Mutations in a minibinder against an HTH iclR-type domain-containing protein

The target is an HTH iclR-type domain-containing protein from Candidatus Woesearchaeota, possibly one domain of the full protein. The site considered here is a group of strands bordered by helices and loops.

Target sequence: MVKKEMLSKLIDEKKASILRIILNSKDEMYLKEIAEKSHVPITSTFRILQELVEIDILTKREWKTSKVYGCKDTEKTAFLRDLFHEECDGVTEFINAINDVTGIQHAILHGSRKKGKANILLIGDSIDVDPIENACKQLREKGFELSYLTLTKQQYEQMSTMGLYSGEKVILK

The binder is a 77-residue minibinder that initially has no reliable placement on the target.

Starting sequence: MRKFMRAFFDGKISNPGGRKAMQTLVRLAEGEISRERAREELLRYLDQAEREARAEGKDVSVIEEARREALEYFASQ

A model of the two together, with the target as the first chain:
Amino acid sequence: MVKKEMLSKLIDEKKASILRIILNSKDEMYLKEIAEKSHVPITSTFRILQELVEIDILTKREWKTSKVYGCKDTEKTAFLRDLFHEECDGVTEFINAINDVTGIQHAILHGSRKKGKANILLIGDSIDVDPIENACKQLREKGFELSYLTLTKQQYEQMSTMGLYSGEKVILK
Amino acid sequence: MRKFMRAFFDGKISNPGGRKAMQTLVRLAEGEISRERAREELLRYLDQAEREARAEGKDVSVIEEARREALEYFASQ
Repeated sequence: MVKKEMLSKLIDEKKASILRIILNSKDEMYLKEIAEKSHVPITSTFRILQELVEIDILTKREWKTSKVYGCKDTEKTAFLRDLFHEECDGVTEFINAINDVTGIQHAILHGSRKKGKANILLIGDSIDVDPIENACKQLREKGFELSYLTLTKQQYEQMSTMGLYSGEKVILK
Repeated sequence: MRKFMRAFFDGKISNPGGRKAMQTLVRLAEGEISRERAREELLRYLDQAEREARAEGKDVSVIEEARREALEYFASQ
């Protein structure tokens, strides 16, 4: 509602990108992994992660010789998770709708995330596209423009060598 | 075809015709269809994408550019 729009204006894009990655992760993550997935420079990522640890949103612990970050299970984290989940509602709805579709091995969110739009790569063999197309139509009727492309693993690897996937990539499943 | 592929991955072309056009390029790159068939399919799916965009009241300029790029691409090879 108004609260969410105001918060989005107060949180800079780098912080939002990092929060989306770590709030939706079930596993602890290394600094470099977070920087790579959020597309935020590693020095900025380090600064932001330190801030989030200081305000008790994240935990930091050592694992062997490296540091890992995870979300605390607090009321603050639950509130933030709810806010960011609502921003990704169309993508989450799509993933849930296609969860049982035969042939999908991986789903990758590709490109700049924009309000009401998403581009998803579906990687697998002999993917049944009919239920996927139906899910896209339902989202489009709600005003969410979701585009997808089906690729075999080999096709994805070939297209990666051509440099076509230089934008943001977020693994969804 | 880099301009079209970039526009697709940037989300500027998001309708079923655009997806099918992109799938055609993937199949061509794999050698699954001939160059002649790829040309025919690509132009057909870009026409579909244009019709779909017009039906939704959306700007078709990016699709028109993709069509021009396709004609140049297949004429040069």

All structures and effects described here come from computational prediction, and none has been confirmed by experiment. Every mutation is made in the binder, and each mutant is built from and compared with the current lead, the best design up to that point.

1. Q: What does Gln23 to Met do in helix 2, where the glutamine has no assignable contacts?

A: It is predicted to weaken binding, so the starting design remains the current lead. The mutant cannot be placed reliably either, leaving no contacts to explain the result.

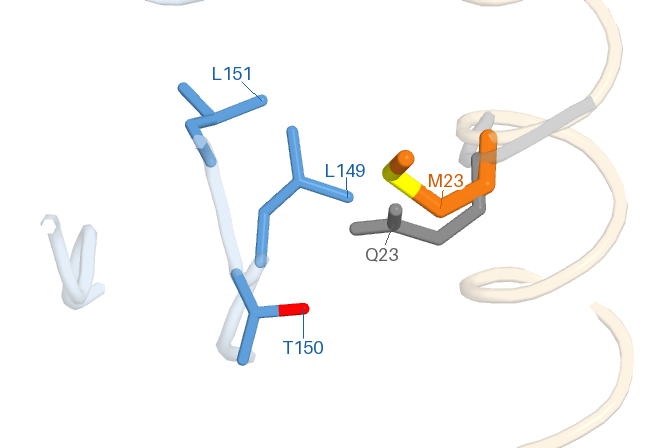
Gln23 to Met, with the old side chain in gray, the new one in orange, and target Leu149, Thr150 and Leu151 in blue. Here and below, any dashes link polar atoms that lie close in one sampled model; the discussion ignores those that don't recur across predictions.

2. Q: What about Ala29 to Lys in helix 2 together with Glu32 to Asp in the following loop, neither position having known partners?

A: The pair brings a predicted gain and is carried forward. The binder now adopts a defined position, with Lys29 against target Met162 and Asp32 grazing target Gln155. Lysine's long chain may help by covering the methionine, but the two contributions cannot be separated.

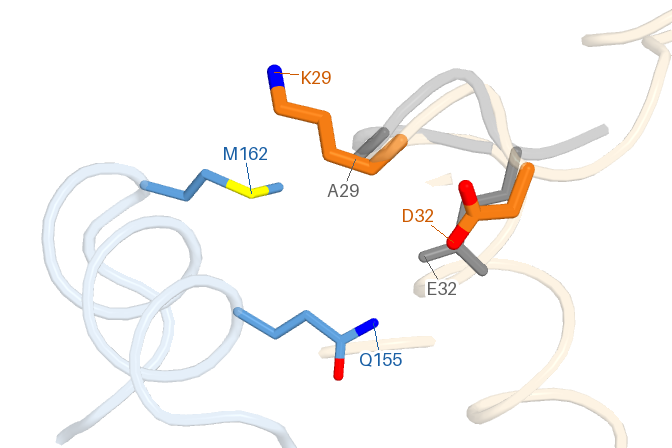
Ala29 to Lys and Glu32 to Asp, with target Gln155 and Met162.

3. Q: Binder Phe8, in helix 1, rests on target Leu149 and makes a backbone hydrogen bond to target Asn119. How does Phe8 to Trp fare?

A: Predicted affinity is much higher, and this mutant becomes the current lead. Trp8 keeps the backbone bond, spreads over target Asn119, Leu121, Ser147, Tyr148 and Leu149, and hydrogen-bonds to Ser147. Binder Gly11 gains a backbone bond to target Lys117, while binder Ile13 and Ser14 bond to target Asn119. The larger ring probably covers the strands better and helps seat the adjoining binder loop.

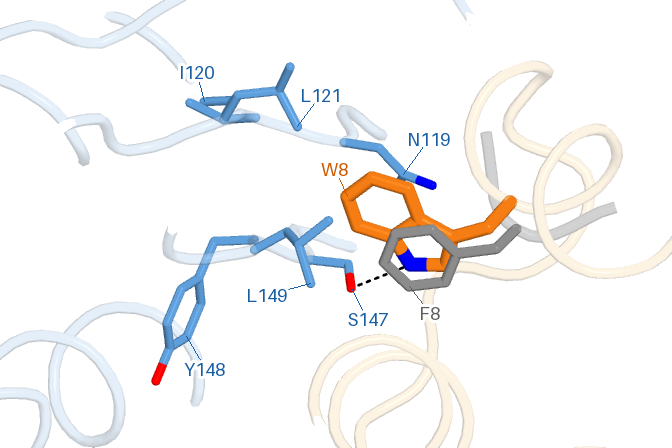
Phe8 to Trp, with target Asn119, Leu121, Ser147, Tyr148 and Leu149.

4. Q: Binder Arg2 hydrogen-bonds to the backbone of target Met162, and binder Ser14 to target Asn119 and Arg140. What follows from Arg2 to Glu plus Ser14 to Lys?

A: A large predicted loss follows, and neither mutation is kept. The binder no longer has a dependable position. Lys14 might be repelled by target Lys117 or Arg140, though either mutation could be responsible.

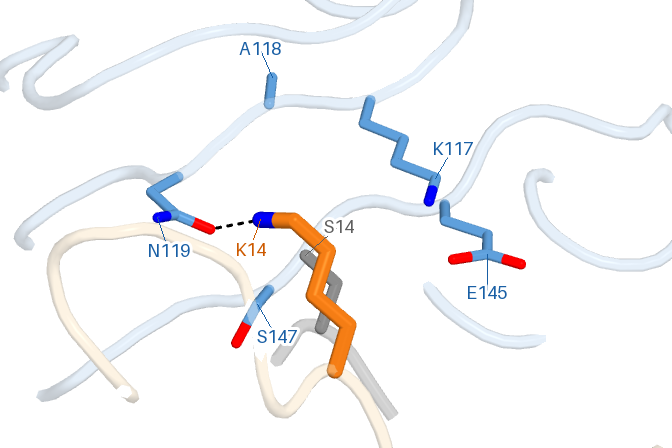
Ser14 to Lys, with target Lys117, Asn119, Glu145 and Ser147.

5. Q: In the current lead, Gln23 lies against target Leu149 and Thr150, hydrogen-bonding to the threonine's backbone and side chain. What is the effect of Gln23 to Ser?

A: It is expected to hurt binding, so Gln23 stays. Ser23 only brushes target Leu149, and binder Trp8 loses its packing against target Ser147. Serine is probably too short to reach target Thr150.

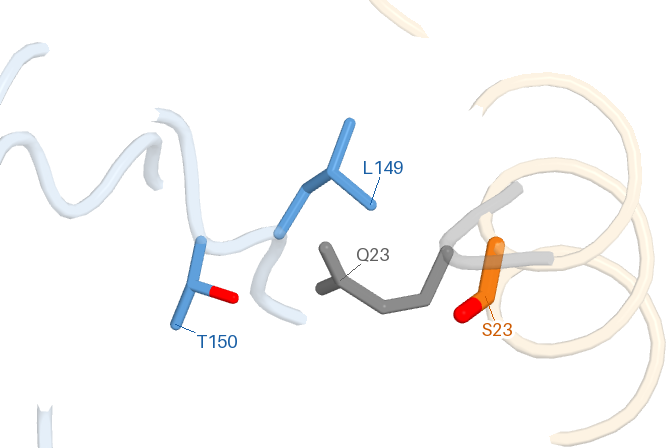
Gln23 to Ser, with target Leu149 and Thr150.

6. Q: Binder Glu30, in helix 2, touches and hydrogen-bonds to target Gln155. How does Glu30 to Phe compare?

A: It is predicted to strengthen binding greatly and joins the current lead. Phe30 lies across target Gln155, Gln158 and Met159. Binder Val26 also reaches that methionine, and binder Asp32 picks up a hydrogen bond to target Gln155. A broad nonpolar ring likely suits this target helix better than a carboxylate, since it can cover both methionine and the carbon portions of the glutamines.

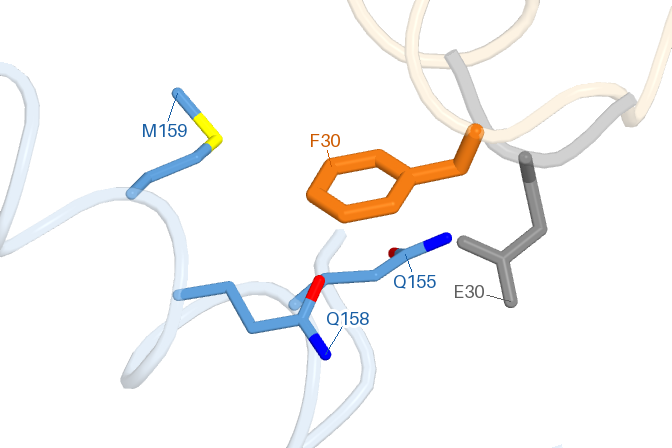
Glu30 to Phe, with target Gln155, Gln158 and Met159.

7. Q: Binder Trp8 covers target Asn119, Leu121 and Ser147 through Leu149. What happens with Trp8 to Tyr?

A: Predicted affinity is much lower, and Trp8 is retained. Tyr8 keeps the backbone bond to target Asn119 and bonds to the backbone of target Tyr148, but its packing shrinks to target Ser147. Binder Ile13 and Ser14 lose their bonds to target Asn119. The new hydrogen bond apparently cannot replace tryptophan's broad coverage.

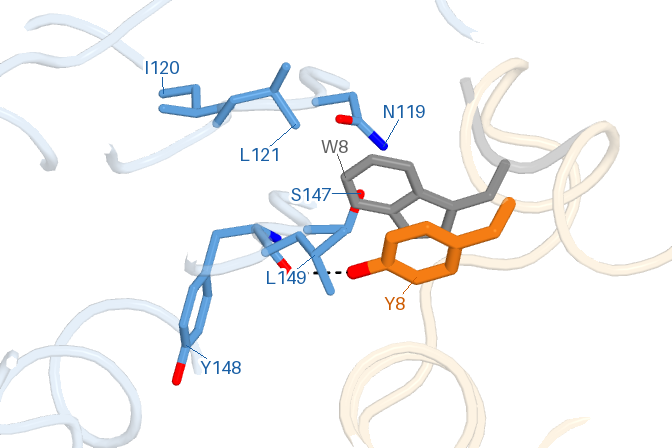
Trp8 to Tyr, with target Asn119, Leu121, Ser147, Tyr148 and Leu149.

8. Q: Binder Ser14, in the first loop, hydrogen-bonds to target Asn119 and has a backbone bond to target Arg140. What does Ser14 to Glu do?

A: It is predicted to impair binding severely and is dropped. Glu14 forms a salt bridge with target Lys117 but sits near the negative charge of target Glu145. Binder positions 13 and 14 both lose their bonds to target Asn119. Repulsion and a disturbed loop may outweigh the salt bridge.

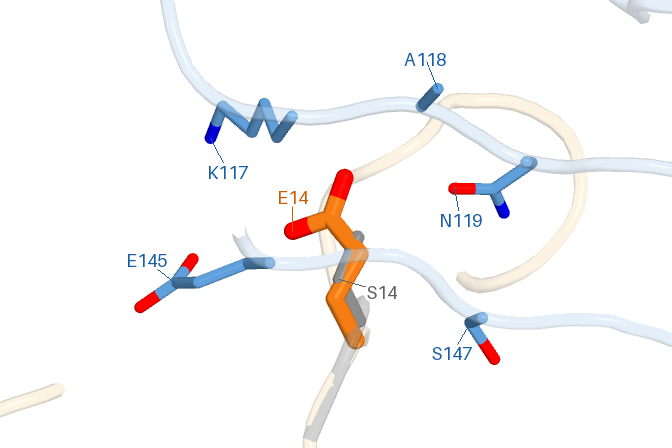
Ser14 to Glu, with target Lys117, Asn119, Glu145 and Ser147.

9. Q: With binder Phe30 now present, what comes of Trp8 to Phe, replacing the ring that spans the target strands and bonds to their Ser147?

A: The result is a predicted loss, so Trp8 stays. Phe8 touches target Ser147 and Leu149 but gives up packing on target Asn119, Leu121 and Tyr148, and the binder loop again loses its bonds to Asn119. Tryptophan's size and ring NH, which phenylalanine cannot match, probably both contribute.

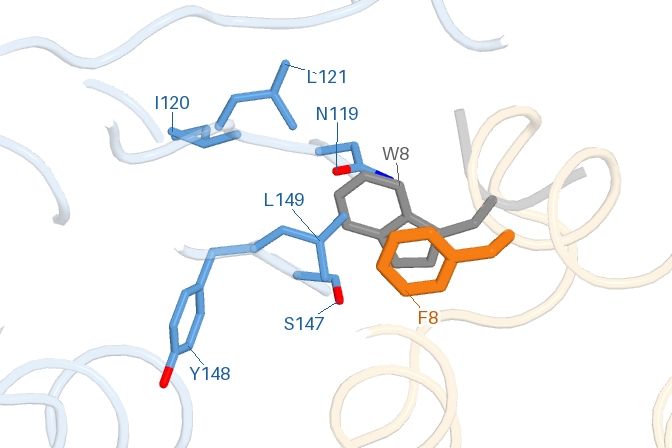
Trp8 to Phe, with target Asn119, Leu121, Ser147, Tyr148 and Leu149.

10. Q: Binder Arg19, in helix 2, forms a salt bridge with target Glu133 and leans on target Tyr148. How does Arg19 to Tyr fare?

A: It is expected to hurt binding badly and is set aside. Tyr19 contacts target Ser147 and Tyr148, but the salt bridge is gone and binder Gln23 comes off target Leu149. Aromatic packing seems a poor substitute for the charge pair.

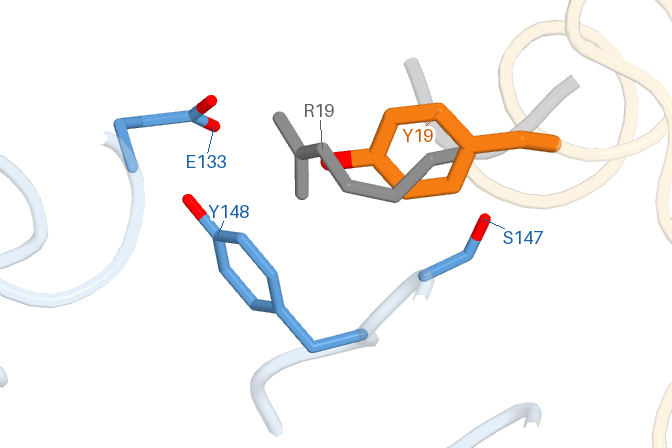
Arg19 to Tyr, with target Glu133, Ser147 and Tyr148.

11. Q: What about Arg19 to Asn, which puts a small polar residue in place of the partner of target Glu133 and Tyr148?

A: The predicted loss is large, and Arg19 remains. Asn19 hydrogen-bonds to target Ser147 and reaches neither former partner. Binder Trp8 loses its own bond to that serine, and binder Ile13 and Ser14 lose theirs to target Asn119. Besides lacking the charge, asparagine may disrupt the neighboring hydrogen bonds.

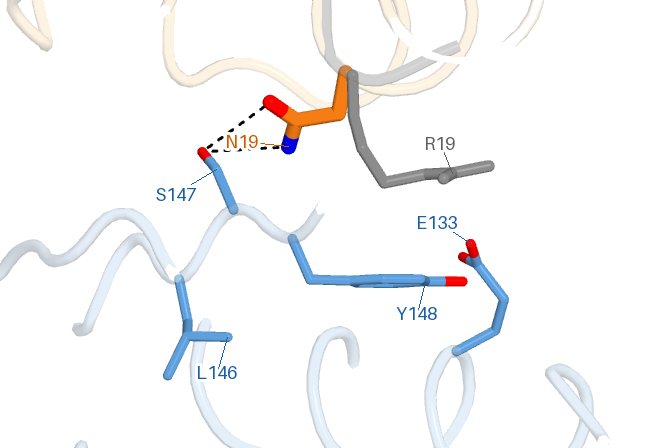
Arg19 to Asn, with target Glu133, Leu146, Ser147 and Tyr148.

12. Q: Binder Arg6, in helix 1, hydrogen-bonds to target Ser166 and the backbone of target Gly163. What is the effect of Arg6 to Lys?

A: Predicted affinity is about the same, and the current lead stands. Lys6 keeps the bond to target Ser166 and exchanges the other for packing against target Leu164. Another long, positive hydrogen-bond donor appears adequate here.

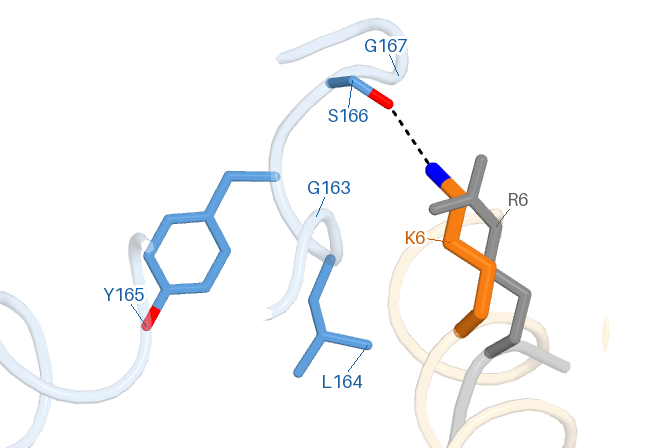
Arg6 to Lys, with target Gly163, Leu164, Tyr165 and Ser166.

13. Q: What does Arg2 to Ile do at the start of helix 1, where the arginine bonds to the backbone of target Met162?

A: It leaves predicted binding essentially unchanged and is not adopted. Ile2 makes only glancing contact with target Met162 and Leu164, which suggests that the arginine's hydrogen bond contributes little.

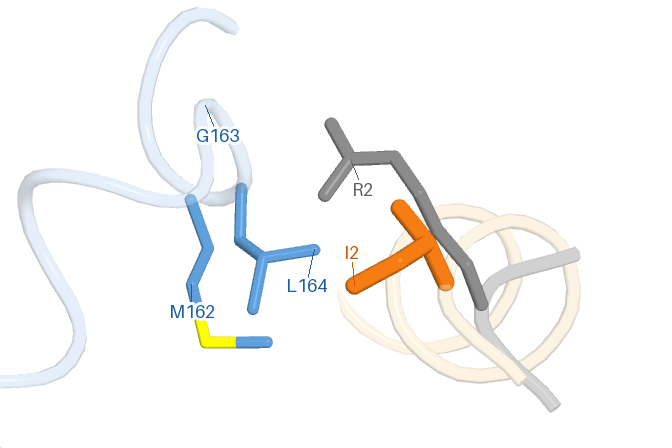
Arg2 to Ile, with target Met162, Gly163 and Leu164.

14. Q: Binder Trp8 covers the target strands, and binder Phe30 covers target Gln155, Gln158 and Met159. What happens when Trp8 to Phe is combined with Phe30 to Leu?

A: The pair is predicted to weaken binding greatly and is discarded. Phe8 touches just Ser147 and Leu149 on the target, while Leu30 keeps both glutamines but misses the methionine. Binder Phe9 also loses target Met159 and Leu164. Because Trp8 to Phe alone costs less, the smaller side chain at position 30 probably adds to the loss.

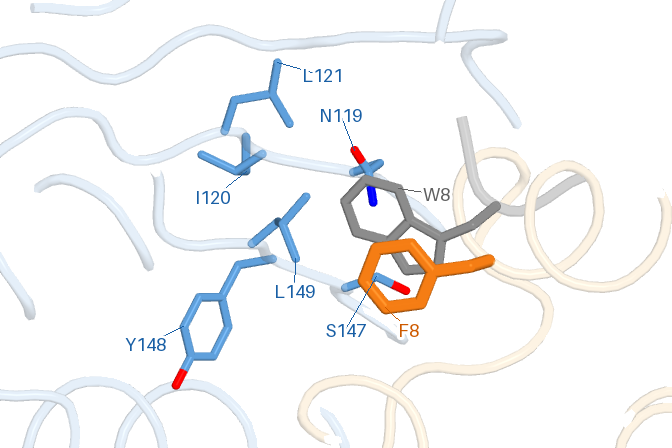
Trp8 to Phe, with target Asn119, Leu121, Ser147, Tyr148 and Leu149.

15. Q: How does Ser14 to Thr compare, given the serine's bonds to target Asn119 and Arg140?

A: No appreciable change in binding is predicted, so Ser14 stays. Thr14 keeps the backbone bond to target Arg140, touches target Lys117, and hydrogen-bonds to target Glu145 instead of Asn119. Being small, neutral and polar may matter more here than having one particular partner.

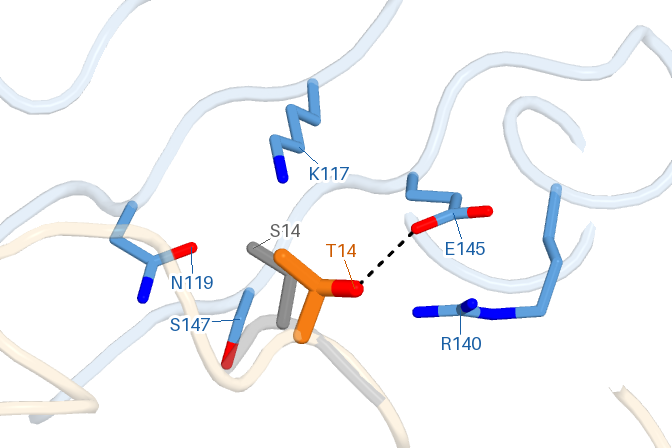
Ser14 to Thr, with target Lys117, Asn119, Arg140 and Glu145.

16. Q: Binder Asp32 hydrogen-bonds to target Gln155 from the loop after helix 2. What follows from Asp32 to Leu?

A: Predicted affinity holds roughly level, and Asp32 is retained. Leu32 merely skims target Gln155, so the hydrogen bond looks dispensable.

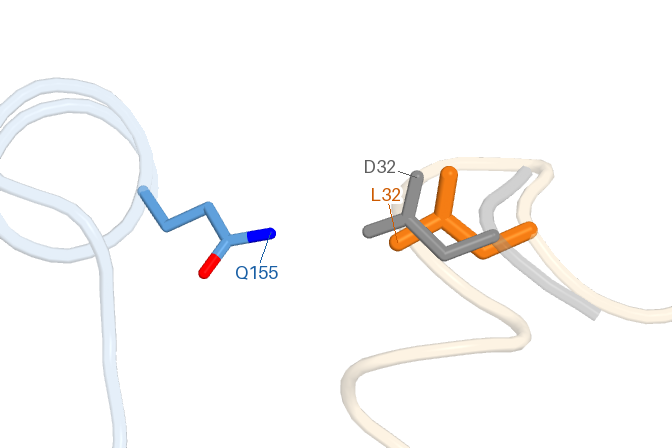
Asp32 to Leu, with target Gln155.

17. Q: What comes of Arg19 to Val, placing a short, branched side chain where arginine meets target Glu133 and Tyr148?

A: It is predicted to impair binding sharply and is rejected. The mutant has no trustworthy placement from which to read contacts. Like tyrosine and asparagine, valine cannot form the salt bridge to target Glu133, a plausible common cause.

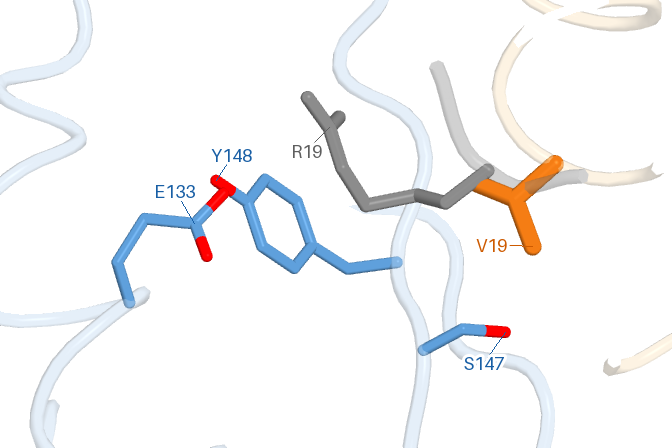
Arg19 to Val, with target Glu133, Ser147 and Tyr148.

18. Q: What does Arg6 to Glu do, reversing the charge of the residue that bonds to target Gly163 and Ser166?

A: Predicted affinity is lower, and Arg6 stays. Glu6 loses both bonds and only grazes target Leu164. This target loop likely prefers a hydrogen-bond donor, which arginine and lysine supply and glutamate does not.

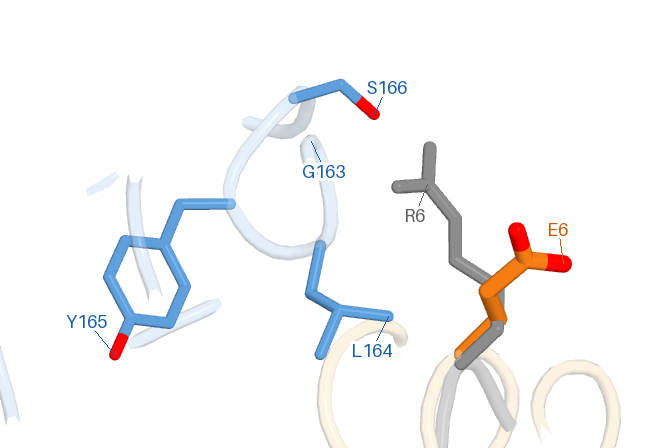
Arg6 to Glu, with target Gly163, Leu164, Tyr165 and Ser166.

The best design overall is mutant 6, which carries Phe8 to Trp, Ala29 to Lys, Glu30 to Phe and Glu32 to Asp. Its predicted binding is far stronger than that of the starting design, and its interface is modelled with confidence.

Final sequence: MRKFMRAWFDGKISNPGGRKAMQTLVRLKFGDISRERAREELLRYLDQAEREARAEGKDVSVIEEARREALEYFASQ

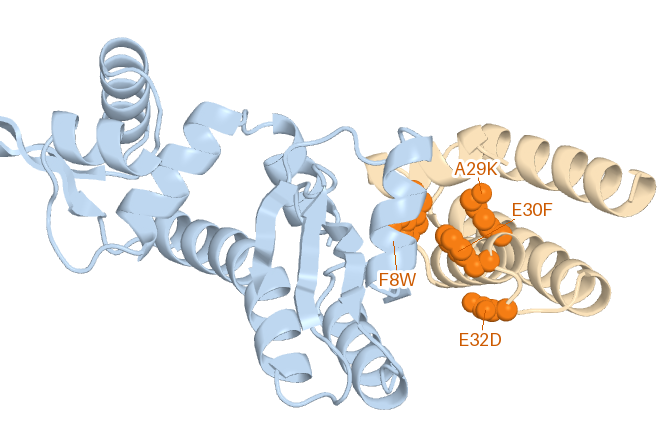
The whole final complex, with the target in pale blue, the binder in pale orange, and side chains that differ from the start as orange spheres.

Against this target, the predictions favor two aromatic anchors. One is tryptophan at binder position 8, covering the target strands around Asn119, Leu121 and Ser147 through Leu149. The other is phenylalanine at position 30, on the target helix bearing Gln155, Gln158 and Met159. Binder Phe9, Met22 and Val26 add nonpolar contacts in the modelled complex, though no mutant tests them.

Around these anchors, the predictions favor polar side chains with suitable reach and charge. These are arginine at binder position 19 for target Glu133, glutamine at 23 for target Thr150, and arginine or lysine at 6 for the target loop around Ser166. Serine or threonine suits position 14, near the opposite charges of target Lys117 and Glu145. Binder positions 2 and 32 look more tolerant, since each can trade its hydrogen bond for a nonpolar side chain with little predicted effect.

The changes to avoid, according to the predictions, are smaller rings at binder position 8, glutamate and probably leucine at 30, and uncharged replacements at 19. Serine or methionine at 23 and glutamate at 6 or 14 are also disfavored, and lysine at 14 is suspect. A new hydrogen bond or salt bridge is not by itself expected to help when the surrounding contacts are lost.